A binder for this NIL domain-containing protein has to cover a chemically mixed surface. Aromatic and aliphatic side chains lie across its strands, with acids and arginines close beside them, so burying the greasy parts also means facing charges of both signs.

The target sequence is: MRYEIRVEGHLSEALIEVFPELDHVTVPGQTLLFGYVVDEAHLYGLLARCQSLGLRILEMRQVPE

The starting antibody Fv is: VH: QVQLVQSGAEVKKPGSSVKVSCKASGGTFSSRVFSWVRQAPGQGLEWMGWIYSTEGTTNYAQKFQGRVIITADESSNTAYMELNSLKSEDTAVYYCAKKSFYLNSSGRPINVDGLAIWGQGTMVTVSS VL: DIVLTQTPLSLPVSLGDQASISCRSSQSPVDSNGVNSVHWYLQKPGQSPKLLIYKVSKRFSGVPDRFSGSGSGTDFTLKISRVEAEDLGVYFCSQYQEYDRYTFGAGTKLELK

Here is the predicted structure of the unmutated complex.
Amino acid sequence: MRYEIRVEGHLSEALIEVFPELDHVTVPGQTLLFGYVVDEAHLYGLLARCQSLGLRILEMRQVPE
Amino acid sequence: QVQLVQSGAEVKKPGSSVKVSCKASGGTFSSRVFSWVRQAPGQGLEWMGWIYSTEGTTNYAQKFQGRVIITADESSNTAYMELNSLKSEDTAVYYCAKKSFYLNSSGRPINVDGLAIWGQGTMVTVSS
Amino acid sequence: DIVLTQTPLSLPVSLGDQASISCRSSQSPVDSNGVNSVHWYLQKPGQSPKLLIYKVSKRFSGVPDRFSGSGSGTDFTLKISRVEAEDLGVYFCSQYQEYDRYTFGAGTKLELK
């Protein structure tokens, strides 16, 4: 399943490397992380990484294949 | 393997527009970002912009801002690059390219952050 | 925008030589955000570019171990330990900047003496 996570701010390359399974794009004031999520444990692990890094999640959604 | 197949070569007059297509097929571990890069004869590579096809978000190189329009059709997994007000210096091969993902030894997808997948290129010639 | 300066622009070699290609980024290391997504491509005559090295030093799938990348800050290097005929062509470095925009160096042509 594909997911998109929108976070506030521009993530440094070091922070982006915490999400090696995701692609990203940077827009004014935000970073979008997106890619395949293999199961619910993977999804919750992504959210836990965001929380542990202090990232402010603005939106998370499942996107079409 | 993901493949990118581009539309055929075009000959255009100055002042006109060109729209090049790039269809992605195969593979499940490719980026939803299409990048466009051109190369004038005997010259280096010049990044033009990208589109995140899922959301339609674009980013254009400053040189092309105002002349380039990049779009995508998510249902057909196809991106388009339109370049307007063509001049003779726009004669080039136009490539689309994408990042890819590979499975590591543990079976987890890893983003290859470089442009790993390239189309075959589309020659656009602008002449009177 | 970031400017990538490649040196040399032309590198004549004999087969079996070591080769070294430099890529220097104009962005200062004052901001640690700027410089660790440097990639290297080879374009052989009549072909699309092919990714060799990504994220400074990681070899792309199928790239022989005679290719290595290194560097930090603003200075990056691609090395070929023993040049083979299939390695001839033009080498480009690339880097992205704010908003994931890409820049390419002007290229280094690796050619026989």

Residues are numbered sequentially along each chain, not by an antibody scheme. Nothing here is measured in a lab: every structure and every effect on binding is a computed prediction. Each variant is compared with the template, the best design so far.

## Heavy-chain 52 and light-chain 37

Heavy-chain Tyr52 hydrogen-bonds to the target's Glu4 and lies against Val25, Leu32 and Phe34, while light-chain Ser37 hydrogen-bonds to Glu13. Do heavy-chain Y52K and light-chain S37R make the association less stable?

Yes, the predicted association is far less stable, with no reliable docking arrangement. Both new charges could pair with acids, but lysine is probably a poor substitute for a ring on a hydrophobic patch. Either substitution could be responsible.

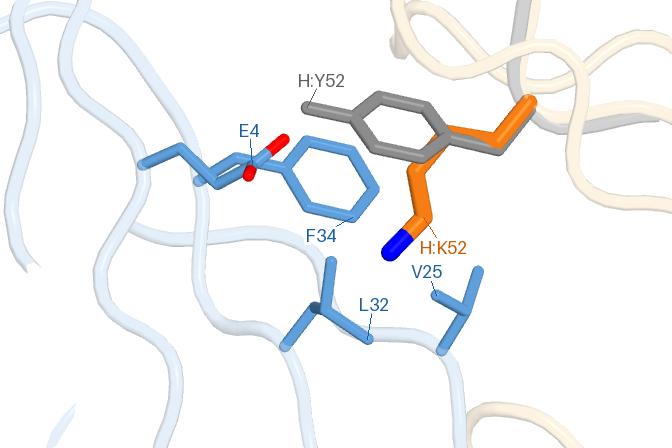
Heavy-chain Y52K laid onto the template's pose near Glu4, Val25, Leu32 and Phe34, with the old side chain gray, the new one orange and target residues blue. Dashes in these pictures mark polar contacts in a single prediction; the text follows the consensus of the predictions, so the two can differ.

## Light-chain 33

Light-chain Asn33, in CDR-L1, only grazes the target's Ser12. Will N33F let the binder engage more strongly?

No, predicted engagement is much weaker, and the complex cannot be placed with confidence. So faint a contact does not explain the loss, though a bulky ring may fit this polar edge badly.

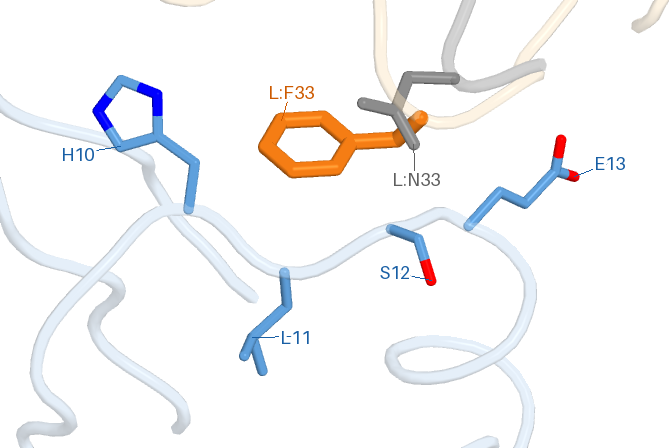
Light-chain N33F beside the target's His10, Leu11, Ser12 and Glu13.

## Heavy-chain 109

Heavy-chain Pro109, in CDR-H3, brushes the target's Pro20 and Glu21. Does P109E favour or disfavour binding?

It disfavours binding in the prediction, leaving the pose uncertain. Proline may hold the loop in shape, and glutamate would both loosen it and bring an acid near Glu21.

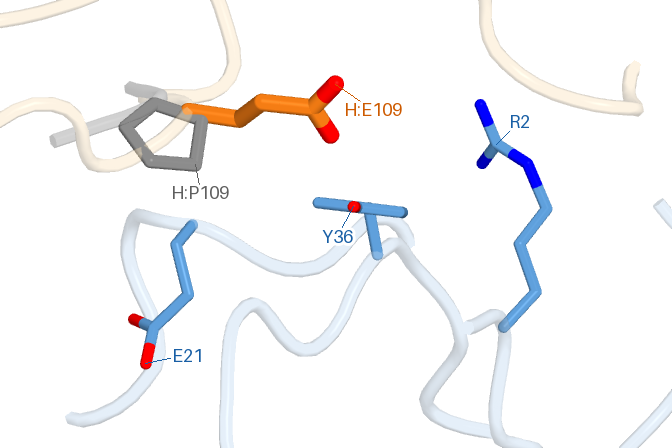
Heavy-chain P109E with the target's Arg2, Glu21 and Tyr36.

## Heavy-chain 32 and 52

Heavy-chain Arg32 rests against the target's like-charged Arg2 and hydrogen-bonds to the backbone of Glu65. Tyr52 spans Glu4 and the hydrophobic patch. Are heavy-chain R32Q and Y52M a keep, a cut or a toss-up?

A cut: predicted binding worsens sharply, and no convincing pose emerges. Methionine is hydrophobic but lacks tyrosine's flat ring and hydroxyl, which may matter, although losing Arg32 could also contribute.

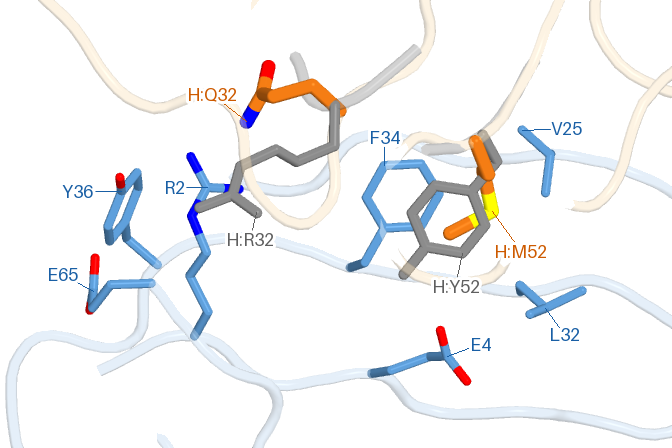
Heavy-chain R32Q and Y52M laid onto the template's pose near the target's Arg2, Glu4, Phe34 and Glu65.

## Heavy-chain 29

Heavy-chain Phe29, in CDR-H1, sits against the target's Tyr36. Does F29Y destabilise the complex?

No, the modelled association becomes more stable, and this variant becomes the template. Tyr29 keeps the same ring contact and shows no new hydrogen bond to the target, so the contacts leave the gain unexplained.

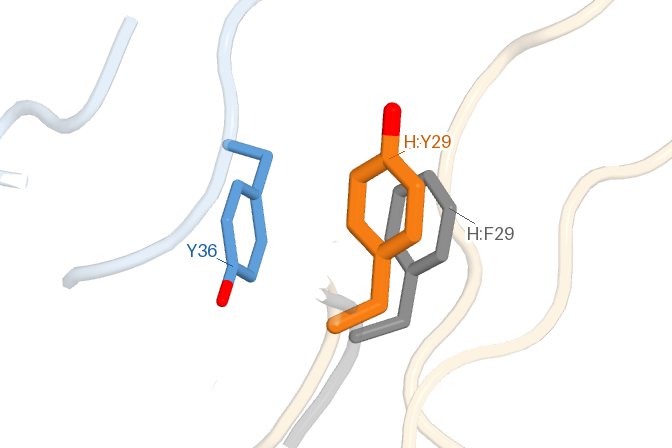
Heavy-chain F29Y beside the target's Tyr36.

## Heavy-chain 30 and 52

Heavy-chain Ser30 makes a backbone hydrogen bond to the target's Tyr36, and Tyr52 still covers Glu4, Val25, Leu32 and Phe34. Will heavy-chain S30R and Y52R strengthen engagement?

No, it is predicted to be far weaker, with no dependable pose. Suspicion grows that Tyr52 is hard to replace, though again it does not change alone.

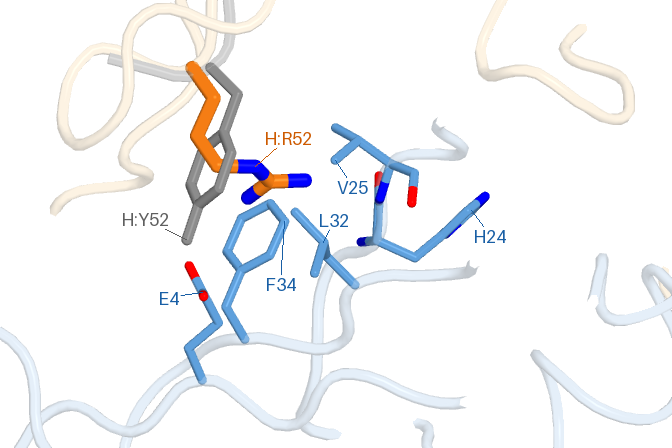
Heavy-chain Y52R laid onto the template's pose near the target's Glu4, Val25, Leu32 and Phe34.

## Light-chain 100

Light-chain Asp100, in CDR-L3, hydrogen-bonds to the target's His24 and to Thr26, including its backbone, and touches Val25. Is D100T favourable or unfavourable?

It is computed to be unfavourable. Thr100 merely rests on Thr26, and heavy-chain Tyr52 loses touch with Val25. A single hydroxyl apparently cannot replace the carboxylate's hydrogen bonds, despite new contacts from light-chain Tyr99 to the target's Glu13 and Ile16.

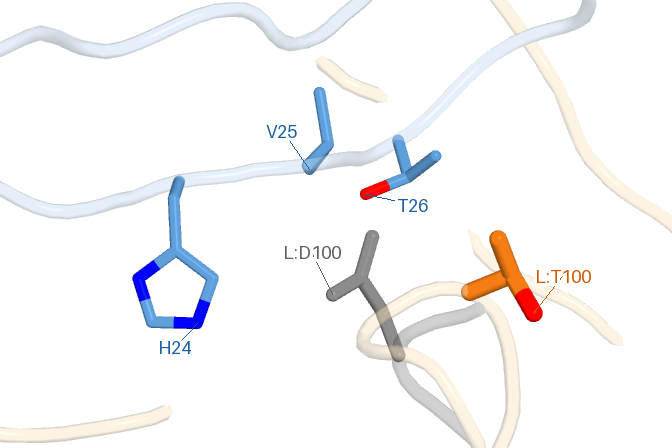
Light-chain D100T with the target's His24, Val25 and Thr26.

## Heavy-chain 30 and 55

Heavy-chain Ser30 bonds through its backbone to the target's Tyr36. Heavy-chain Glu55 forms salt bridges with Arg6 and Arg61 but presses against like-charged Glu4. What is the call on heavy-chain S30D and E55R?

Keep them: predicted binding improves, and both enter the template. Asp30 retains the backbone bond. Arg55 now bridges to the target's Glu4 and Glu59 and touches Leu32, at the price of sitting near Arg6 and Arg61. Pairing with Glu4 plausibly outweighs that repulsion, but the credit cannot be split between the substitutions.

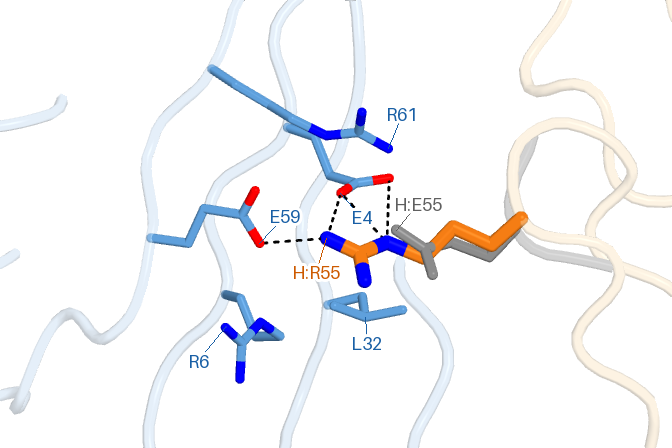
Heavy-chain E55R among the target's Glu4, Arg6, Leu32, Glu59 and Arg61.

## Heavy-chain 109 again

In this template, heavy-chain Pro109 lies against the target's Tyr36. Does P109L make the association less stable?

Yes, the model finds it less stable. Leucine still reaches Tyr36, but neighbouring heavy-chain Arg108 leaves the target's His42, and heavy-chain Thr28 loses a backbone bond to Tyr36. With both an acid and a hydrophobe falling short, proline's backbone constraint is the likely asset.

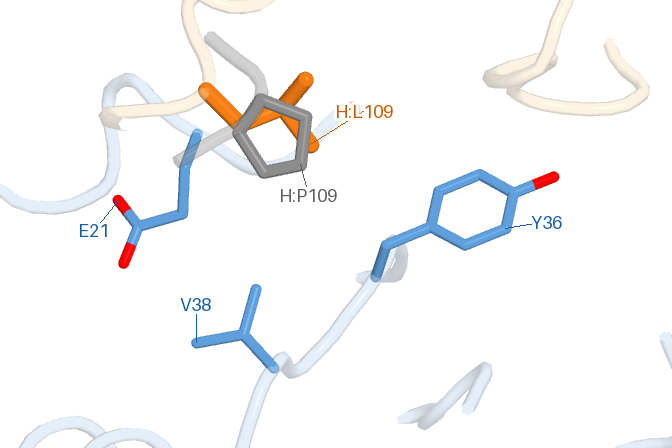
Heavy-chain P109L near the target's Glu21, Tyr36 and Val38.

## Heavy-chain 57

Heavy-chain Thr57, in CDR-H2, scarcely reaches the target's Val27. Will T57I let the binder hold on more strongly?

Yes, predicted engagement is stronger, and the substitution is carried forward. Ile57 settles against Val27. It keeps threonine's branched shape while offering more hydrocarbon, which probably suits the valine well enough to offset small losses elsewhere.

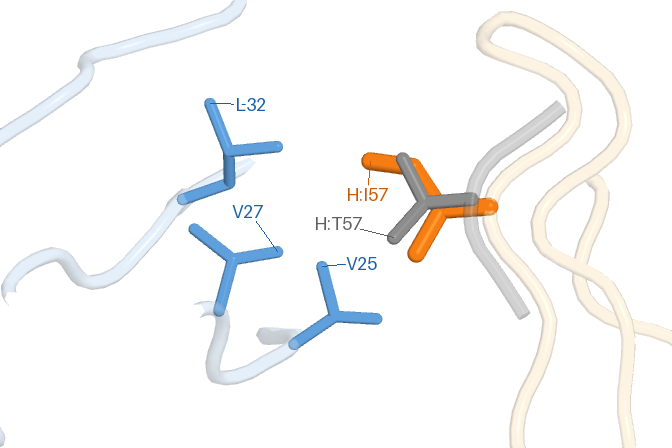
Heavy-chain T57I with the target's Val25, Val27 and Leu32.

## Heavy-chain 111 and light-chain 96

Heavy-chain Asn111 shares a backbone-to-backbone hydrogen bond with the target's Pro20, and light-chain Tyr96 leans on His24. Do heavy-chain N111V and light-chain Y96S favour or disfavour binding?

They favour it in the model, and both join the template. Val111 keeps the bond and adds contact with the target's Leu22 and Asp23. Ser96 makes no lasting contact, and light-chain Asp100 loses its bonds to Thr26. Valine's packing is an appealing explanation, but removing the tyrosine may help too.

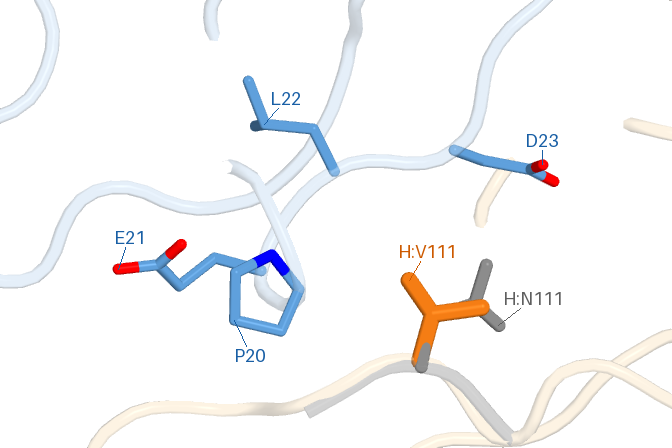
Heavy-chain N111V along the target's Pro20, Glu21, Leu22 and Asp23.

## Light-chain 37 and 99

Light-chain Ser37 now just skims the target's Glu13, while light-chain Tyr99 rests on His10 and Thr26. Are light-chain S37Y and Y99E worth keeping?

It is a toss-up: predicted binding is flat, so the template stays. Tyr37 meets the target's Glu13 and hydrogen-bonds to Glu17, while Glu99 keeps Thr26 but gives up His10. The effects may cancel, or both may be small.

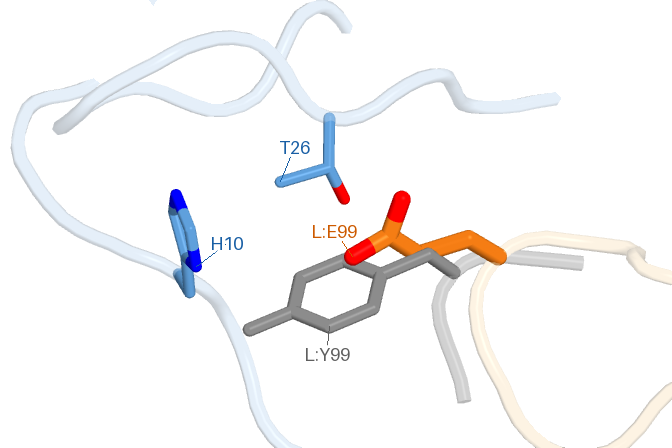
Light-chain Y99E beside the target's His10 and Thr26.

## Heavy-chain 52 and 107

Heavy-chain Tyr52 retains its hydrogen bond to the target's Glu4 and its hydrophobic contacts, and heavy-chain Gly107 hardly touches Val38. Do heavy-chain Y52K and G107Y destabilise the association?

Yes, the predicted loss is large, with no trustworthy pose. Lysine at 52 fares poorly with a different partner substitution too, which points toward the missing ring. Replacing a flexible glycine could also strain CDR-H3.

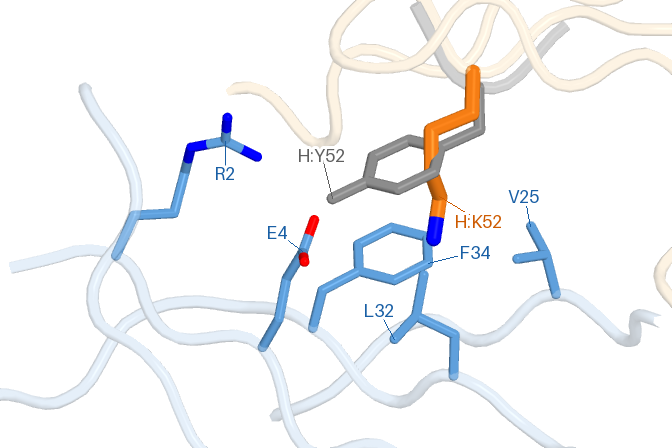
Heavy-chain Y52K laid onto the template's pose near the target's Arg2, Glu4, Val25, Leu32 and Phe34.

## Heavy-chain 101 and 111

Heavy-chain Phe101 contacts the target's Tyr36, and Val111 bonds to Pro20 while lying along Leu22 and Asp23. Will heavy-chain F101Y and V111A tighten engagement?

No, the computed engagement is much weaker. Tyr101 still meets Tyr36, but Ala111 only grazes Pro20, without the backbone bond or the packing. Alanine may be too small to seat the loop, though the added hydroxyl at 101 could share the blame.

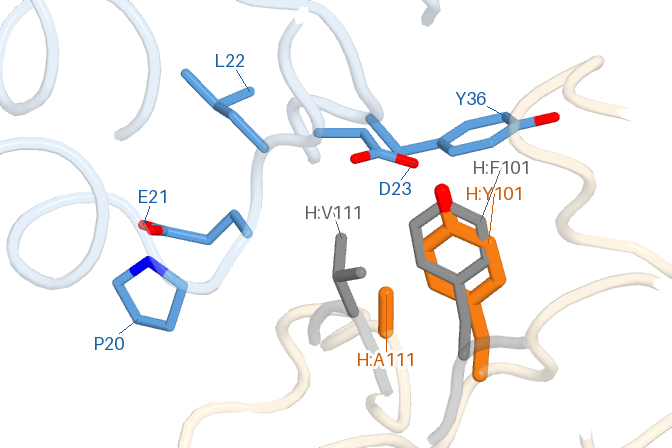
Heavy-chain F101Y and V111A with the target's Pro20, Leu22, Asp23 and Tyr36.

## Light-chain 97

Light-chain Gln97 sits against the target's Glu13. Does Q97K favour or disfavour binding?

It is predicted to do neither, and the template is unchanged. Lys97 touches Glu13 without forming a salt bridge. An opposite charge nearby may earn little if it stays surrounded by water.

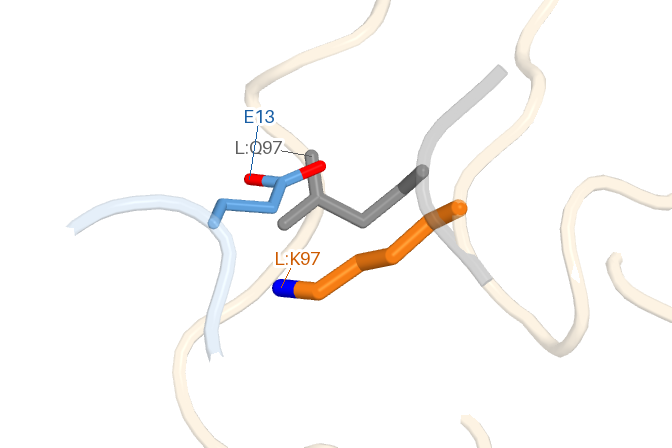
Light-chain Q97K beside the target's Glu13.

## Heavy-chain 30 and 54

Heavy-chain Asp30 makes its backbone bond to the target's Tyr36, and heavy-chain Thr54 hydrogen-bonds to Arg2. Should D30S and T54S be kept or cut?

Cut, because modelled binding worsens. Ser30 preserves its bond, while Ser54 bonds through backbone to the target's Arg61 instead of Arg2. Heavy-chain Arg32 loses Glu65 and moves against like-charged Arg2. Either substitution might cause this rearrangement.

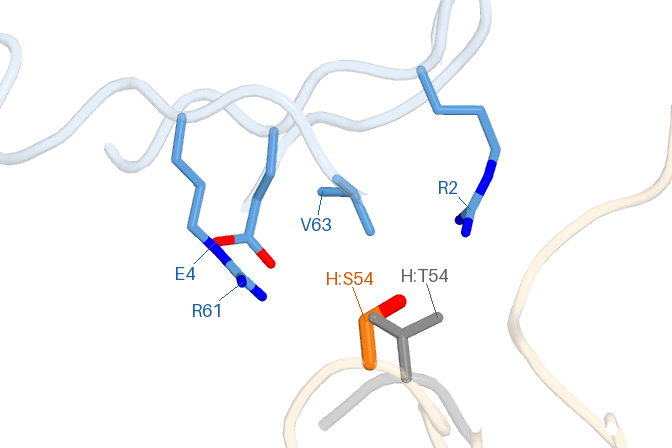
Heavy-chain T54S near the target's Arg2, Glu4, Arg61 and Val63.

## Heavy-chain 55

Heavy-chain Arg55 forms a salt bridge with the target's Glu4, lies against Arg61 and sits near Arg6. Does R55Y make the association less stable?

Yes, far less stable in the prediction. Tyr55 hydrogen-bonds to Glu4 and Arg61, but the salt bridge is gone and heavy-chain Tyr52 no longer packs against Glu4. This single substitution suggests that a positive charge at 55 is worth more than relief from the neighbouring arginines.

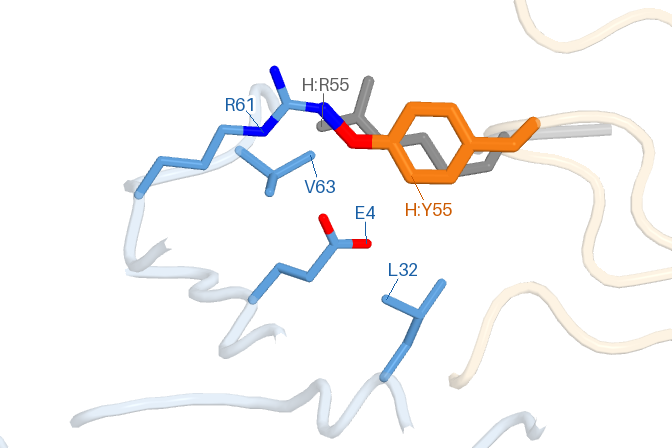
Heavy-chain R55Y with the target's Glu4, Leu32, Arg61 and Val63.

## Heavy-chain 31 and 55

Heavy-chain Ser31 hydrogen-bonds to the target's Asp23 and touches Phe34, while Arg55 pairs with Glu4. Will heavy-chain S31G and R55Y give stronger engagement?

No, predicted engagement falls steeply, and the pose becomes unreliable. R55Y is already costly alone. Removing serine's hydroxyl may loosen a second anchor.

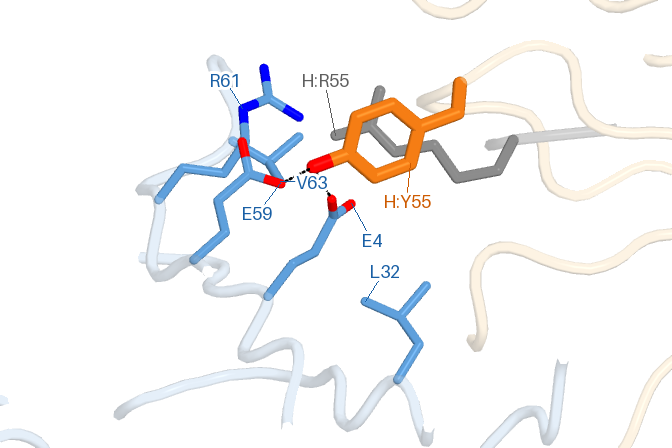
Heavy-chain R55Y among the target's Glu4, Leu32, Glu59, Arg61 and Val63.

## What the target asks of a binder

The best design carries heavy-chain F29Y, S30D, E55R, T57I and N111V with light-chain Y96S. Its modelled interface is confident, and it is predicted to bind far better than the start.

Its sequence is: VH: QVQLVQSGAEVKKPGSSVKVSCKASGGTYDSRVFSWVRQAPGQGLEWMGWIYSTRGITNYAQKFQGRVIITADESSNTAYMELNSLKSEDTAVYYCAKKSFYLNSSGRPIVVDGLAIWGQGTMVTVSS VL: DIVLTQTPLSLPVSLGDQASISCRSSQSPVDSNGVNSVHWYLQKPGQSPKLLIYKVSKRFSGVPDRFSGSGSGTDFTLKISRVEAEDLGVYFCSQSQEYDRYTFGAGTKLELK

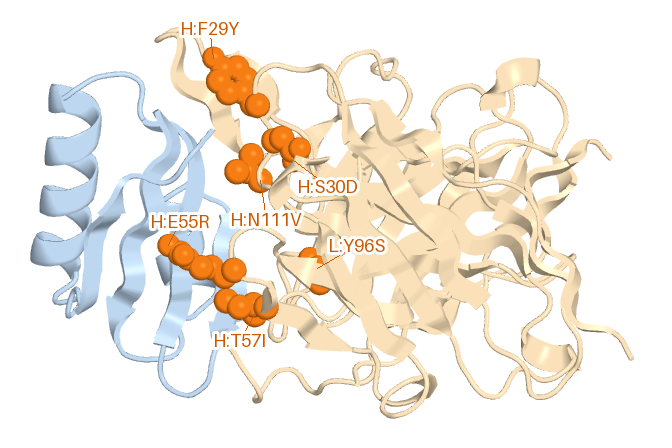
The final complex, with the target pale blue, the binder pale orange and side chains that differ from the start as orange spheres.

The predictions favour an interface carried mainly by the heavy chain. Tyr52 covers the target's Val25, Leu32 and Phe34 and bonds to Glu4. Every variant replacing it fares far worse, although none changes it alone. Beside it, position 55 favours arginine to pair with Glu4, and position 57 favours isoleucine against Val27.

Around the target's Tyr36, the models prefer tyrosine at heavy-chain 29 and proline at 109, with Phe101 alongside. Heavy-chain Ser31 and Lys99 meet the target's Asp23, and Val111 combines a backbone bond to Pro20 with packing on Leu22. The case for Val111, like that for heavy-chain Asp30 and light-chain Ser96, rests on paired substitutions.

The light chain tolerates some changes at 37, 97 and 99 without a predicted gain. What the predictions advise avoiding is phenylalanine at light-chain 33, threonine in place of light-chain Asp100, and any substitution that gives up the heavy chain's ring at 52, positive charge at 55 or proline at 109.